Client: The target is the ABC-type transport auxiliary lipoprotein component domain-containing protein from Glaciecola.

Target sequence: MQKMFMLTVFCLLVMSCGTISRSPDPTYYLFDAEPAAQKQRTTNARIKLEKINLPDYLSTNQLVMRDTGQVLIKANYHSWADSLDDAIGRALLNDLNNLNENSEFVSRCNSCDSISVTIEHFYPGADGKLLLSGFFEISSKNAENTLSRFQFVDDLSIDGYANAVKQMREQVGTLAAQINLKL

Starting minibinder: MSNTIVFKISIDGKEYYLAIKDGKSYILDENLEVVEVDSPEFDDPVPVFNKEIINKIRRKLSQ

This is the structural model for those sequences.
């Protein structure tokens, strides 16, 4: 009888200490860069994907959005789980290895043909457009180096950063396809 | 022609819209009525891309 009463009083005291009012927890975003399944290739050739070149404004962990002018808005509670150059690099490696039947794409190789990618713009805009632009260069021992520009503009219709990141991941897939066509 | 940027925001646990037009900020309630909030503190502004909502806010602010 006495022990049951004392336990009840203790439980009530513990419950009153649990009141919490907090800022939102941060959300961290990945590009779903799972390794491609192993596949039979027509050659033993490897192609190096160089580290992705980003402008300084994309080198932070915060997601960015362009306003209607020349101003960027940084999100306080939405971040890349890794640096964006690493996230894009892993996604491109995955997508290129899924698309290409001839060669394996790798992040390290001392004597391979190579791909260098430079991102100039990559963000949602207040105009409801998602922009990915830049250029890539293919360097080959057996052919002239090539440089190709790209610009992808897609519509955003679902509010928030989560869907924007999903569509950004899809644009990296489009870039992988364009690189693959030039190989 | 002026563009309007729209965010969803939260003030004291209630959802509002923050609209920015011509460098001026407006806070709208969930019914898209302009409201006045003294020294508003809000967190986690999230962009609005829904064209129906943006167009309604643009029309409201063009009066």
């Amino acid at each position: 009888m006495q022990k049951m009463f004392m336990l009840t009083v203790f439980c009530l005291l513990v419950m009153s200490c649990g009141t919490i009012s907090r800022s939102p927890d941060p959300t961290y975003y990945l590009f779903d860069a799972e390794p491609a399944a192993q596949k039979q290739r027509t050659t033993n050739a490897r192609i190096k994907l160089e580290k992705i070149n980003l402008p300084d404004y994309l080198s932070t962990n915060q997601l960015v959005m362009r306003d209607t002018g020349q101003v960027l808005i940084k999100a306080n509670y939405h971040s890349w789980a890794d640096s964006l150059d690493d996230a894009i690099g892993r996604a491109l490696l995955n997508d290129l290895n899924n698309l290409n039947e001839n060669s394996e794409f790798v992040s390290r190789c001392n004597s391979c043909d190579s791909i260098s990618v430079t991102i100039e713009h990559f963000y949602p805009g207040a105009d409801g457009k998602l922009l990915l632009s830049g250029f890539f260069e293919i360097s080959s021992k057996n052919a002239e180096n090539t440089l190709s520009r790209f610009q992808f503009v897609d519509d955003l219709s679902i509010d928030g950063y989560a869907n924007a990141v999903k569509q950004m991941r899809e644009q990296v897939g489009t870039l992988a396809a364009q690189i693959n066509l030039k190989l | 022609m002026s563009n309007t940027i729209v965010f969803k925001i939260s003030i004291d646990g209630k959802e509002y819209y923050l609209a920015i037009k011509d460098g001026k900020s407006y806070i709208l309630d969930e019914n898209l009525e302009v409201v006045e909030v003294d020294s508003p503190e809000f967190d986690d502004p999230v962009p609005v891309f829904n064209k129906e909502i943006i167009n309604k806010i643009r029309r409201k602010l063009s009066q």

Consultant: Every structure and binding change here is computed from modelled interfaces, not measured.

Client: The first variant puts valine in place of Phe7, isoleucine in place of Lys8 and arginine in place of Val48. Phe7 touches target Met65 and Ile73, while Lys8 salt-bridges target Asp159, which Val48 also touches. Would dropping it mean missing a better binder?

Consultant: No, drop it; predicted binding falls sharply. No reliable complex emerges, perhaps because an aromatic contact and a charge pair disappear together.

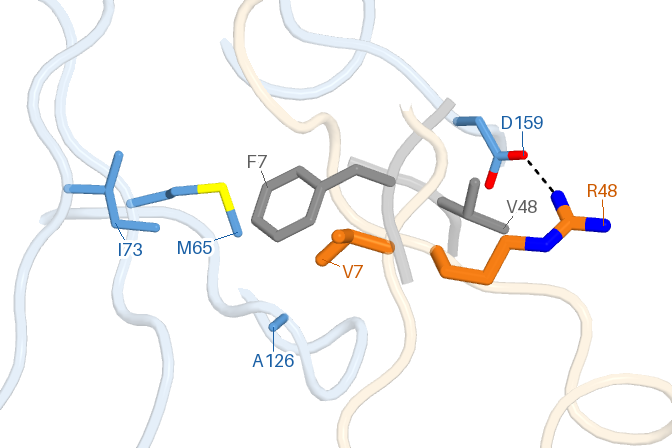
Arginine in place of Val48 and valine in place of Phe7 (old gray, new orange), with target Met65, Ile73 and Asp159 in blue. Throughout, dashed lines are the polar contacts of just the one model drawn; the discussion ignores those that don't recur across predictions.

Client: Would I regret ordering histidine in place of Lys21, glutamine in place of Asn50 and aspartate in place of Asn55? Only Asn50 makes steady contact, hydrogen-bonding through its backbone to target Asp159.

Consultant: Not really; predicted binding is about the same, so the baseline stays. Gln50 adds a hydrogen bond and packing with Asp159, but the binder shifts, its Phe49 trading target Ser157 and Ile158 for Pro124. These changes may cancel.

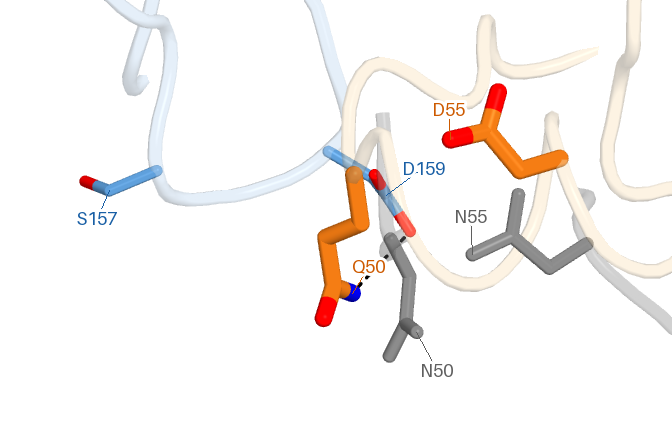
Glutamine in place of Asn50 and aspartate in place of Asn55, with target Ser157 and Asp159.

Client: Take threonine in place of Asp38, arginine in place of Pro40 and proline in place of Asp43. Only Asp43 steadily touches the target, at Pro24. Is the effect positive, negative or null?

Consultant: Positive in the prediction, making this the baseline. Pro43 keeps that contact, binder Asn3 hydrogen-bonds to target Thr68, and binder Phe49 exchanges target Ser157 and Ile158 for Met65 and Pro124. Proline plausibly suits a nonpolar neighbor better than aspartate does, though its contribution isn't isolated.

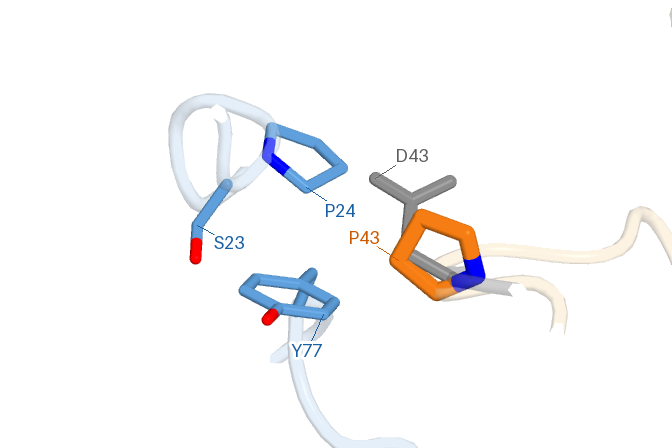
Proline in place of Asp43, with target Ser23, Pro24 and Tyr77.

Client: Does valine in place of Ile5, with leucine in place of Val35 and threonine in place of Ile53, reduce affinity? Ile5, on the first strand, touches target Asp67, Ile73 and Ala126; the others lack steady contacts.

Consultant: No, predicted affinity rises, and all three join the baseline. Val5 keeps Asp67 and Ala126, while Leu35 and Thr53 stay off the interface. The contacts don't explain the gain.

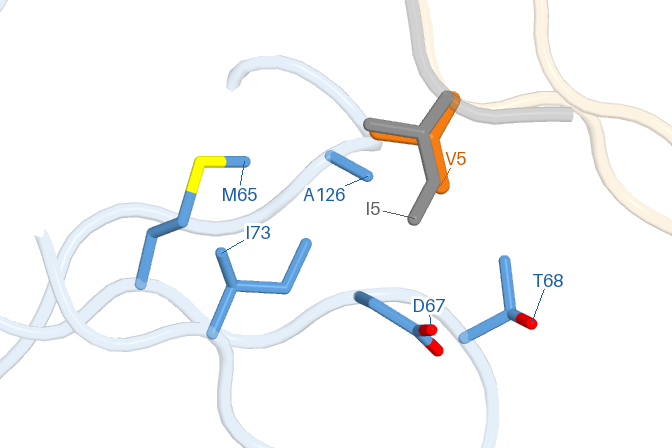
Valine in place of Ile5, with target Asp67, Ile73 and Ala126.

Client: Next come tryptophan in place of Asn3, isoleucine in place of Pro47, leucine in place of Phe49 and tyrosine in place of Arg58. On the target, Asn3 touches Thr68; Pro47 meets Met65, Gly160 and Tyr161; Phe49 nestles among Pro124, Gly125, Gly128, Leu156, Asp159 and Gly160; Arg58 grazes Ala126 and Asp127. Is binding predicted to strengthen?

Consultant: No, it appears far weaker, with no dependable bound arrangement. Changing both rings in the binder's main contact loop probably spoils its fit.

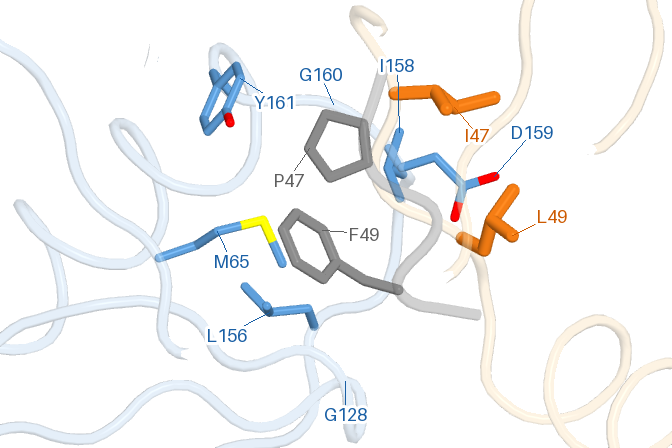
Leucine in place of Phe49 and isoleucine in place of Pro47, overlaid on the earlier pose, with target Met65, Leu156 and Tyr161.

Client: I'm tempted to drop histidine in place of Lys8, threonine in place of Phe49 and phenylalanine in place of Ile54. Lys8 pairs with target Asp159, Phe49 fills that glycine-rich site, and Ile54 skims target residues 126 to 128. Would I miss a better binder?

Consultant: No, modelled binding declines steeply and the placement becomes uncertain. Small, polar threonine probably can't cover the ring's surface, and mostly neutral histidine is a poor salt-bridge partner.

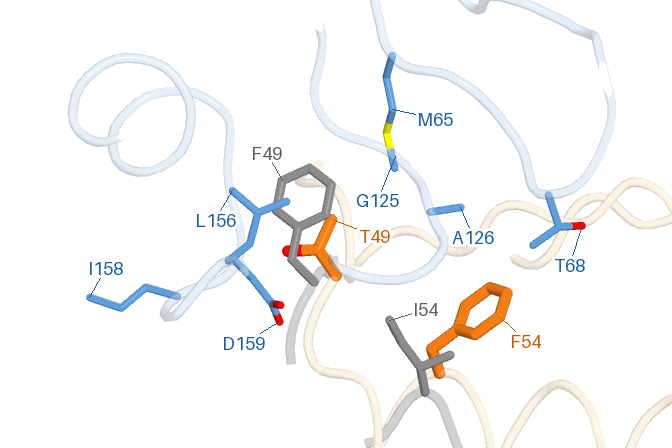
Threonine in place of Phe49 and phenylalanine in place of Ile54, with target Ala126, Leu156 and Asp159.

Client: Would I regret serine in place of Asn3, leucine in place of Asp44 and phenylalanine in place of Arg58? On the target, Asn3 touches Thr68, Arg58 grazes Ala126 and Asp127, and Asp44 lies against Pro24 and Tyr77 while hydrogen-bonding to His78.

Consultant: Probably; predicted binding worsens. Ser3 bonds to target Asp67 and Phe58 reaches Thr68, but Leu44 keeps only Pro24. Losing the His78 bond may outweigh the gains.

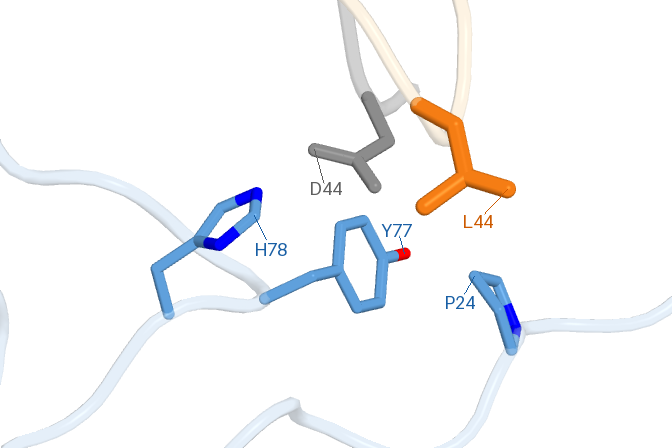
Leucine in place of Asp44, with target Pro24, Tyr77 and His78.

Client: Consider leucine in place of Val5, tryptophan in place of Pro43 and tyrosine in place of Asp44. Val5 touches target Asp67 and Ala126, the other two touch target Pro24, and Asp44 also holds Tyr77 and His78. Positive, negative or null?

Consultant: Strongly negative, as modelled. Leu5 swaps Ala126 for target Ile73. Both aromatics meet Pro24 and Tyr77, but Tyr44 bonds to target Asp25's backbone instead of His78. Bulk seems a poor substitute for that polar contact.

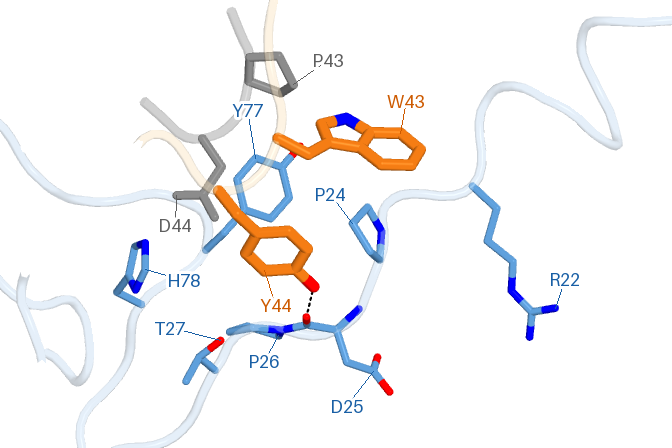
Tyrosine in place of Asp44 and tryptophan in place of Pro43, with target Pro24, Asp25, Tyr77 and His78.

Client: Does isoleucine in place of Val46, with aspartate in place of Asn50 and proline in place of Lys51, reduce affinity? On the target, Val46 brushes Gly160, Asn50 bonds to Asp159, and Lys51 salt-bridges Asp155 near Lys129.

Consultant: Yes, predicted affinity drops. Asp50 keeps the backbone bond, but Pro51 only grazes target Leu156. Removing a positive charge and adding a negative one likely suits this acidic stretch poorly.

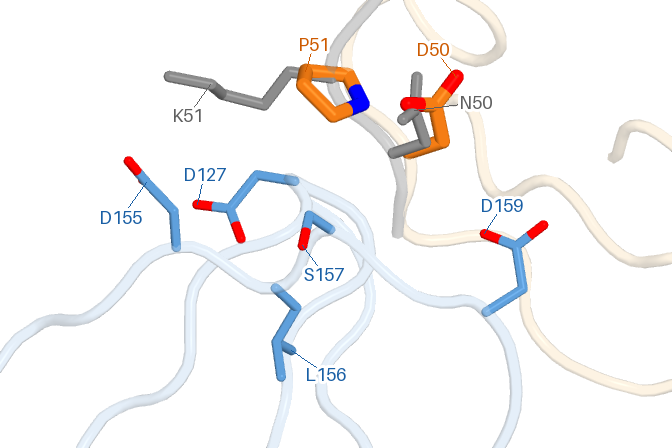
Aspartate in place of Asn50 and proline in place of Lys51, with target Asp155, Leu156 and Asp159.

Client: Is stronger binding predicted with leucine in place of Val46, methionine in place of Phe49 and histidine in place of Asn50? Val46 skims target Gly160, Phe49 occupies its site, and Asn50 bonds to target Asp159.

Consultant: No, it looks much weaker, and no convincing complex forms. Methionine is hydrophobic but flexible, so the site may need a flat, rigid ring.

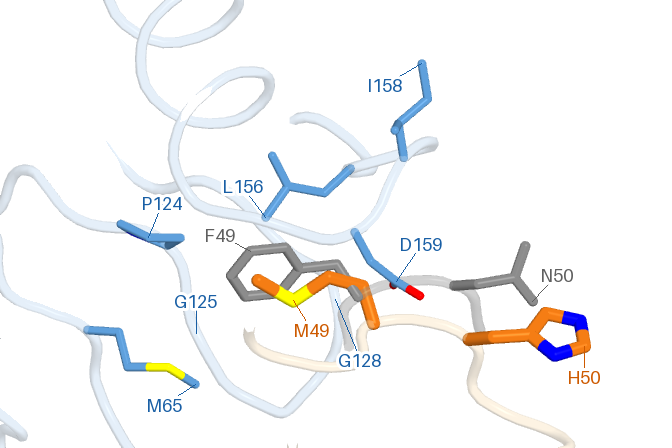
Methionine in place of Phe49 and histidine in place of Asn50, with target Pro124, Leu156 and Asp159.

Client: Would I miss out by skipping serine in place of Asn3, tyrosine in place of Pro43 and histidine in place of Val48? The originals touch target Thr68, Pro24 and Asp159, respectively.

Consultant: No, expected binding is far worse. Ser3 and His48 hydrogen-bond to target Asp67 and Asp159, but binder Asn50 loses its backbone bond and Lys51 its salt bridge. The new bonds may cost more useful ones.

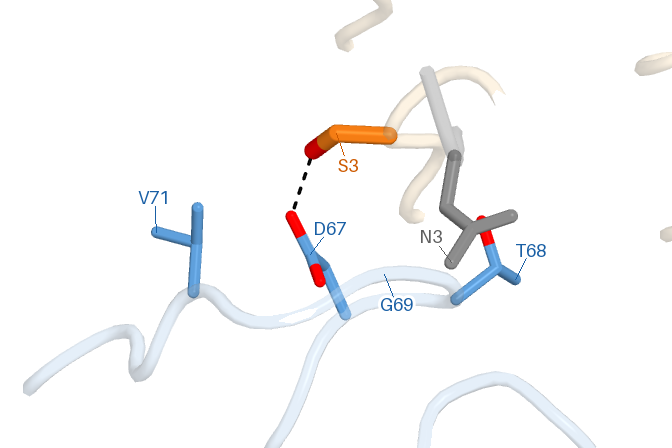
Serine in place of Asn3, with the old binder overlaid on the new pose and target Asp67 and Thr68 shown.

Client: Would I regret serine in place of Asn3 and tyrosine in place of Pro43 alongside leucine in place of Asp44? That covers contacts with target Thr68, Pro24, Tyr77 and His78.

Consultant: Probably; computed binding gets much worse. Tyr43 adds target Ile20, but Leu44 retains only Tyr77, and binder Lys51 loses its salt bridge. Both Tyr43 variants lose that bridge, hinting at a disturbance along the loop.

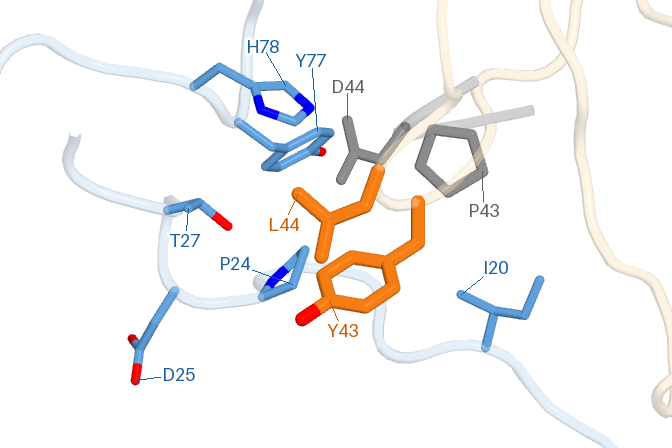
Leucine in place of Asp44 and tyrosine in place of Pro43, with target Ile20, Pro24, Tyr77 and His78.

Client: What about lysine in place of Pro43, arginine in place of Val46, histidine in place of Phe49 and glutamine in place of Ile54? Pro43 meets target Pro24, Phe49 fills its site, and the others make glancing contact. Positive, negative or null?

Consultant: The prediction is heavily negative, without a trustworthy binding mode. Histidine's ring may be too small and polar, though four mutations blur the cause.

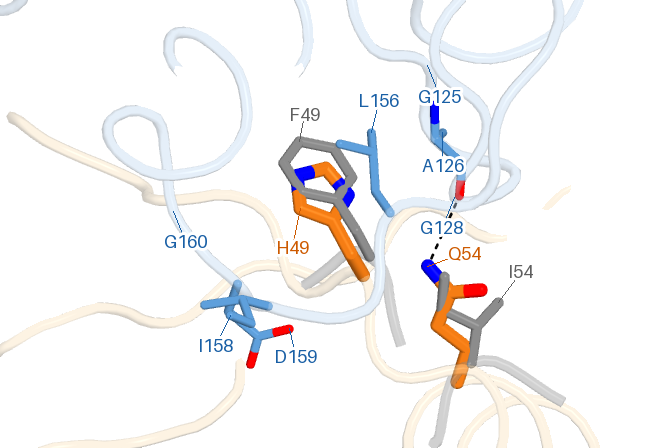
Histidine in place of Phe49 and glutamine in place of Ile54, with target Gly125, Gly128 and Leu156.

Client: Does affinity fall with leucine in place of Pro47, arginine in place of Phe49, phenylalanine in place of Asn50 and glutamate in place of Lys51? Pro47 bonds backbone to backbone with target Gly160, the next two bond to Asp159, and Lys51 pairs with Asp155.

Consultant: Yes, predicted affinity falls greatly, and the binder has no clear position. The loop probably loses its packing, while glutamate could repel Asp155.

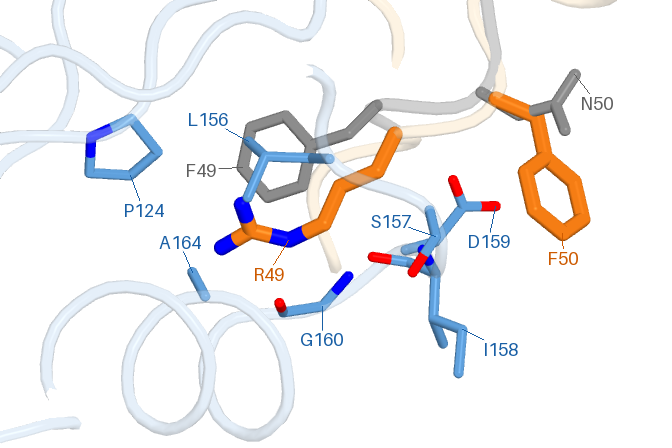
Arginine in place of Phe49 and phenylalanine in place of Asn50, overlaid on the earlier pose, with target Pro124, Leu156 and Asp159.

Client: Is binding predicted to improve with threonine in place of Asn3, methionine in place of Pro43 and arginine in place of Val48? Their current target partners are Thr68, Pro24 and Asp159.

Consultant: No, it appears far weaker. Neither Arg48 variant yields a reliable complex, so arginine may fit badly despite the nearby acid, although it is never tested alone.

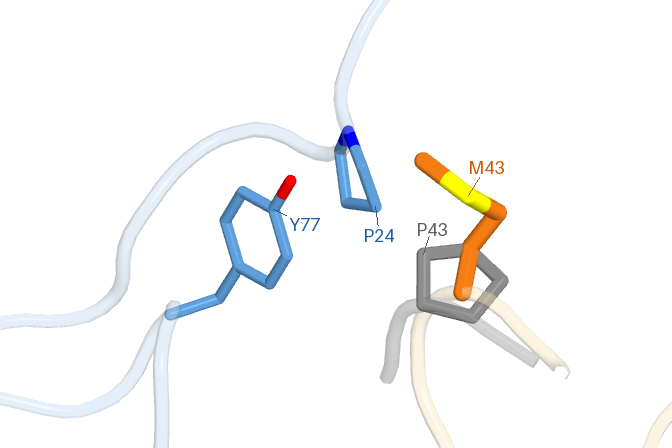
Methionine in place of Pro43, overlaid on the earlier pose, with target Pro24 and Tyr77.

Client: I'm tempted to drop isoleucine in place of Val6, histidine in place of Lys21, lysine in place of Ser25 and glutamine in place of Asn50. Only Asn50 has a steady partner, target Asp159. Would I miss a better binder?

Consultant: Yes, keep it; predicted binding improves, making this the baseline. Gln50 retains the backbone bond and now rests against Asp159. Binder Ser2 and Asn3 gain hydrogen bonds to target Thr68 and Asp67. His21 and Gln50 also appear in the earlier neutral variant, so the benefit may depend on the accompanying residues.

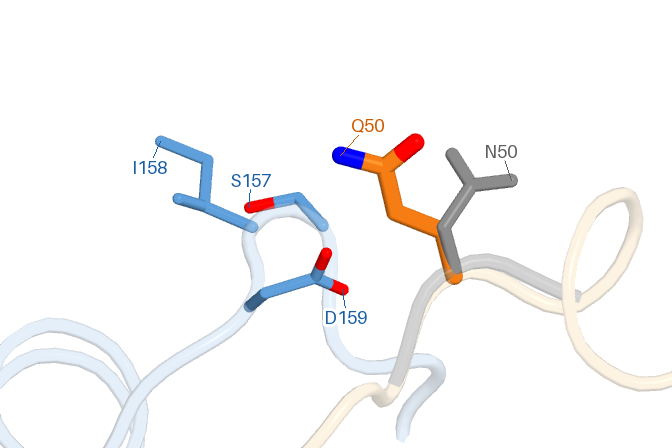
Glutamine in place of Asn50, with target Ser157, Ile158 and Asp159.

Client: Would I regret tyrosine in place of Asn3, serine in place of Thr4 and isoleucine in place of Phe49? Asn3 bonds to target Asp67 and Thr68, Thr4 grazes target Thr68 and Ala126, and Phe49 holds its usual site.

Consultant: Probably; modelled binding is much worse, with no credible placement. Branched isoleucine likely can't mimic a flat ring, and tyrosine may disrupt Asn3's bonds.

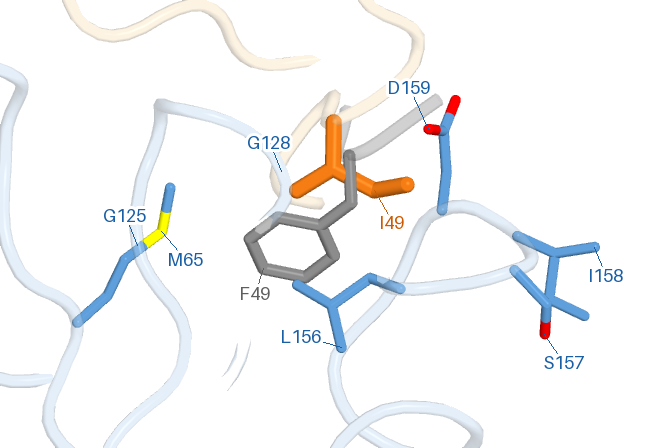
Isoleucine in place of Phe49, with target Gly125, Gly128, Leu156 and Asp159.

Client: Take leucine in place of Asp44, leucine in place of Pro45 and threonine in place of Pro47. On the target, Asp44 holds Pro24, Tyr77 and His78, Pro45 brushes Tyr161, and Pro47 meets Met65, Gly160 and Tyr161. Positive, negative or null?

Consultant: Strongly negative, by prediction. The binder shifts, Leu45 takes over Pro24 and Tyr77, Leu44 disengages, and Thr47 loses the Gly160 backbone bond. The prolines probably help hold the loop in shape.

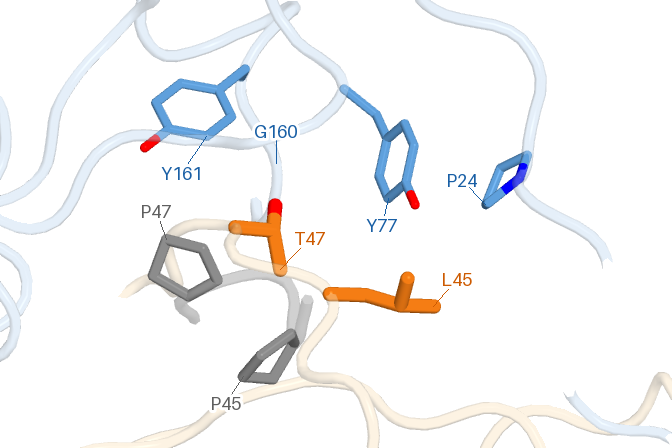
Threonine in place of Pro47 and leucine in place of Pro45, with the old binder overlaid on the new pose and target Pro24, Tyr77, Gly160 and Tyr161 shown.

Client: Which design comes out best?

Consultant: The current baseline, predicted to bind far better than the start, with a confidently modelled interface. It carries Val5, Ile6, His21, Lys25, Leu35, Thr38, Arg40, Pro43, Gln50 and Thr53.

Final sequence: MSNTVIFKISIDGKEYYLAIHDGKKYILDENLEVLEVTSREFPDPVPVFQKETINKIRRKLSQ

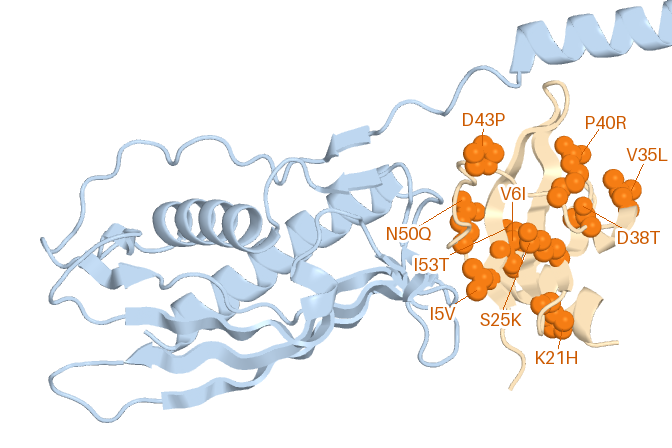
The final complex, with the target pale blue, the binder pale orange and side chains differing from the start as orange spheres.

Client: So what does this target want?

Consultant: Mutations always come in groups here, so individual preferences are inferences. The predictions chiefly favor phenylalanine at binder position 49, against the target's glycine-rich site; every variant replacing it loses a reliable complex. Around it they favor rigid Pro43 and Pro47, compact Val48, Asp44 to hydrogen-bond with target His78, and a neutral amide at 50.

They also favor binder Lys8 and Lys51 opposite target Asp159 and Asp155, polar Asn3 beside target Asp67 and Thr68, and hydrophobic Val5 and Phe7 against target Ile73 and Met65. They disfavor larger residues at binder positions 43 and 48, leucine or tyrosine at 44, and extra contacts gained at the expense of the loop's backbone bonds or either salt bridge.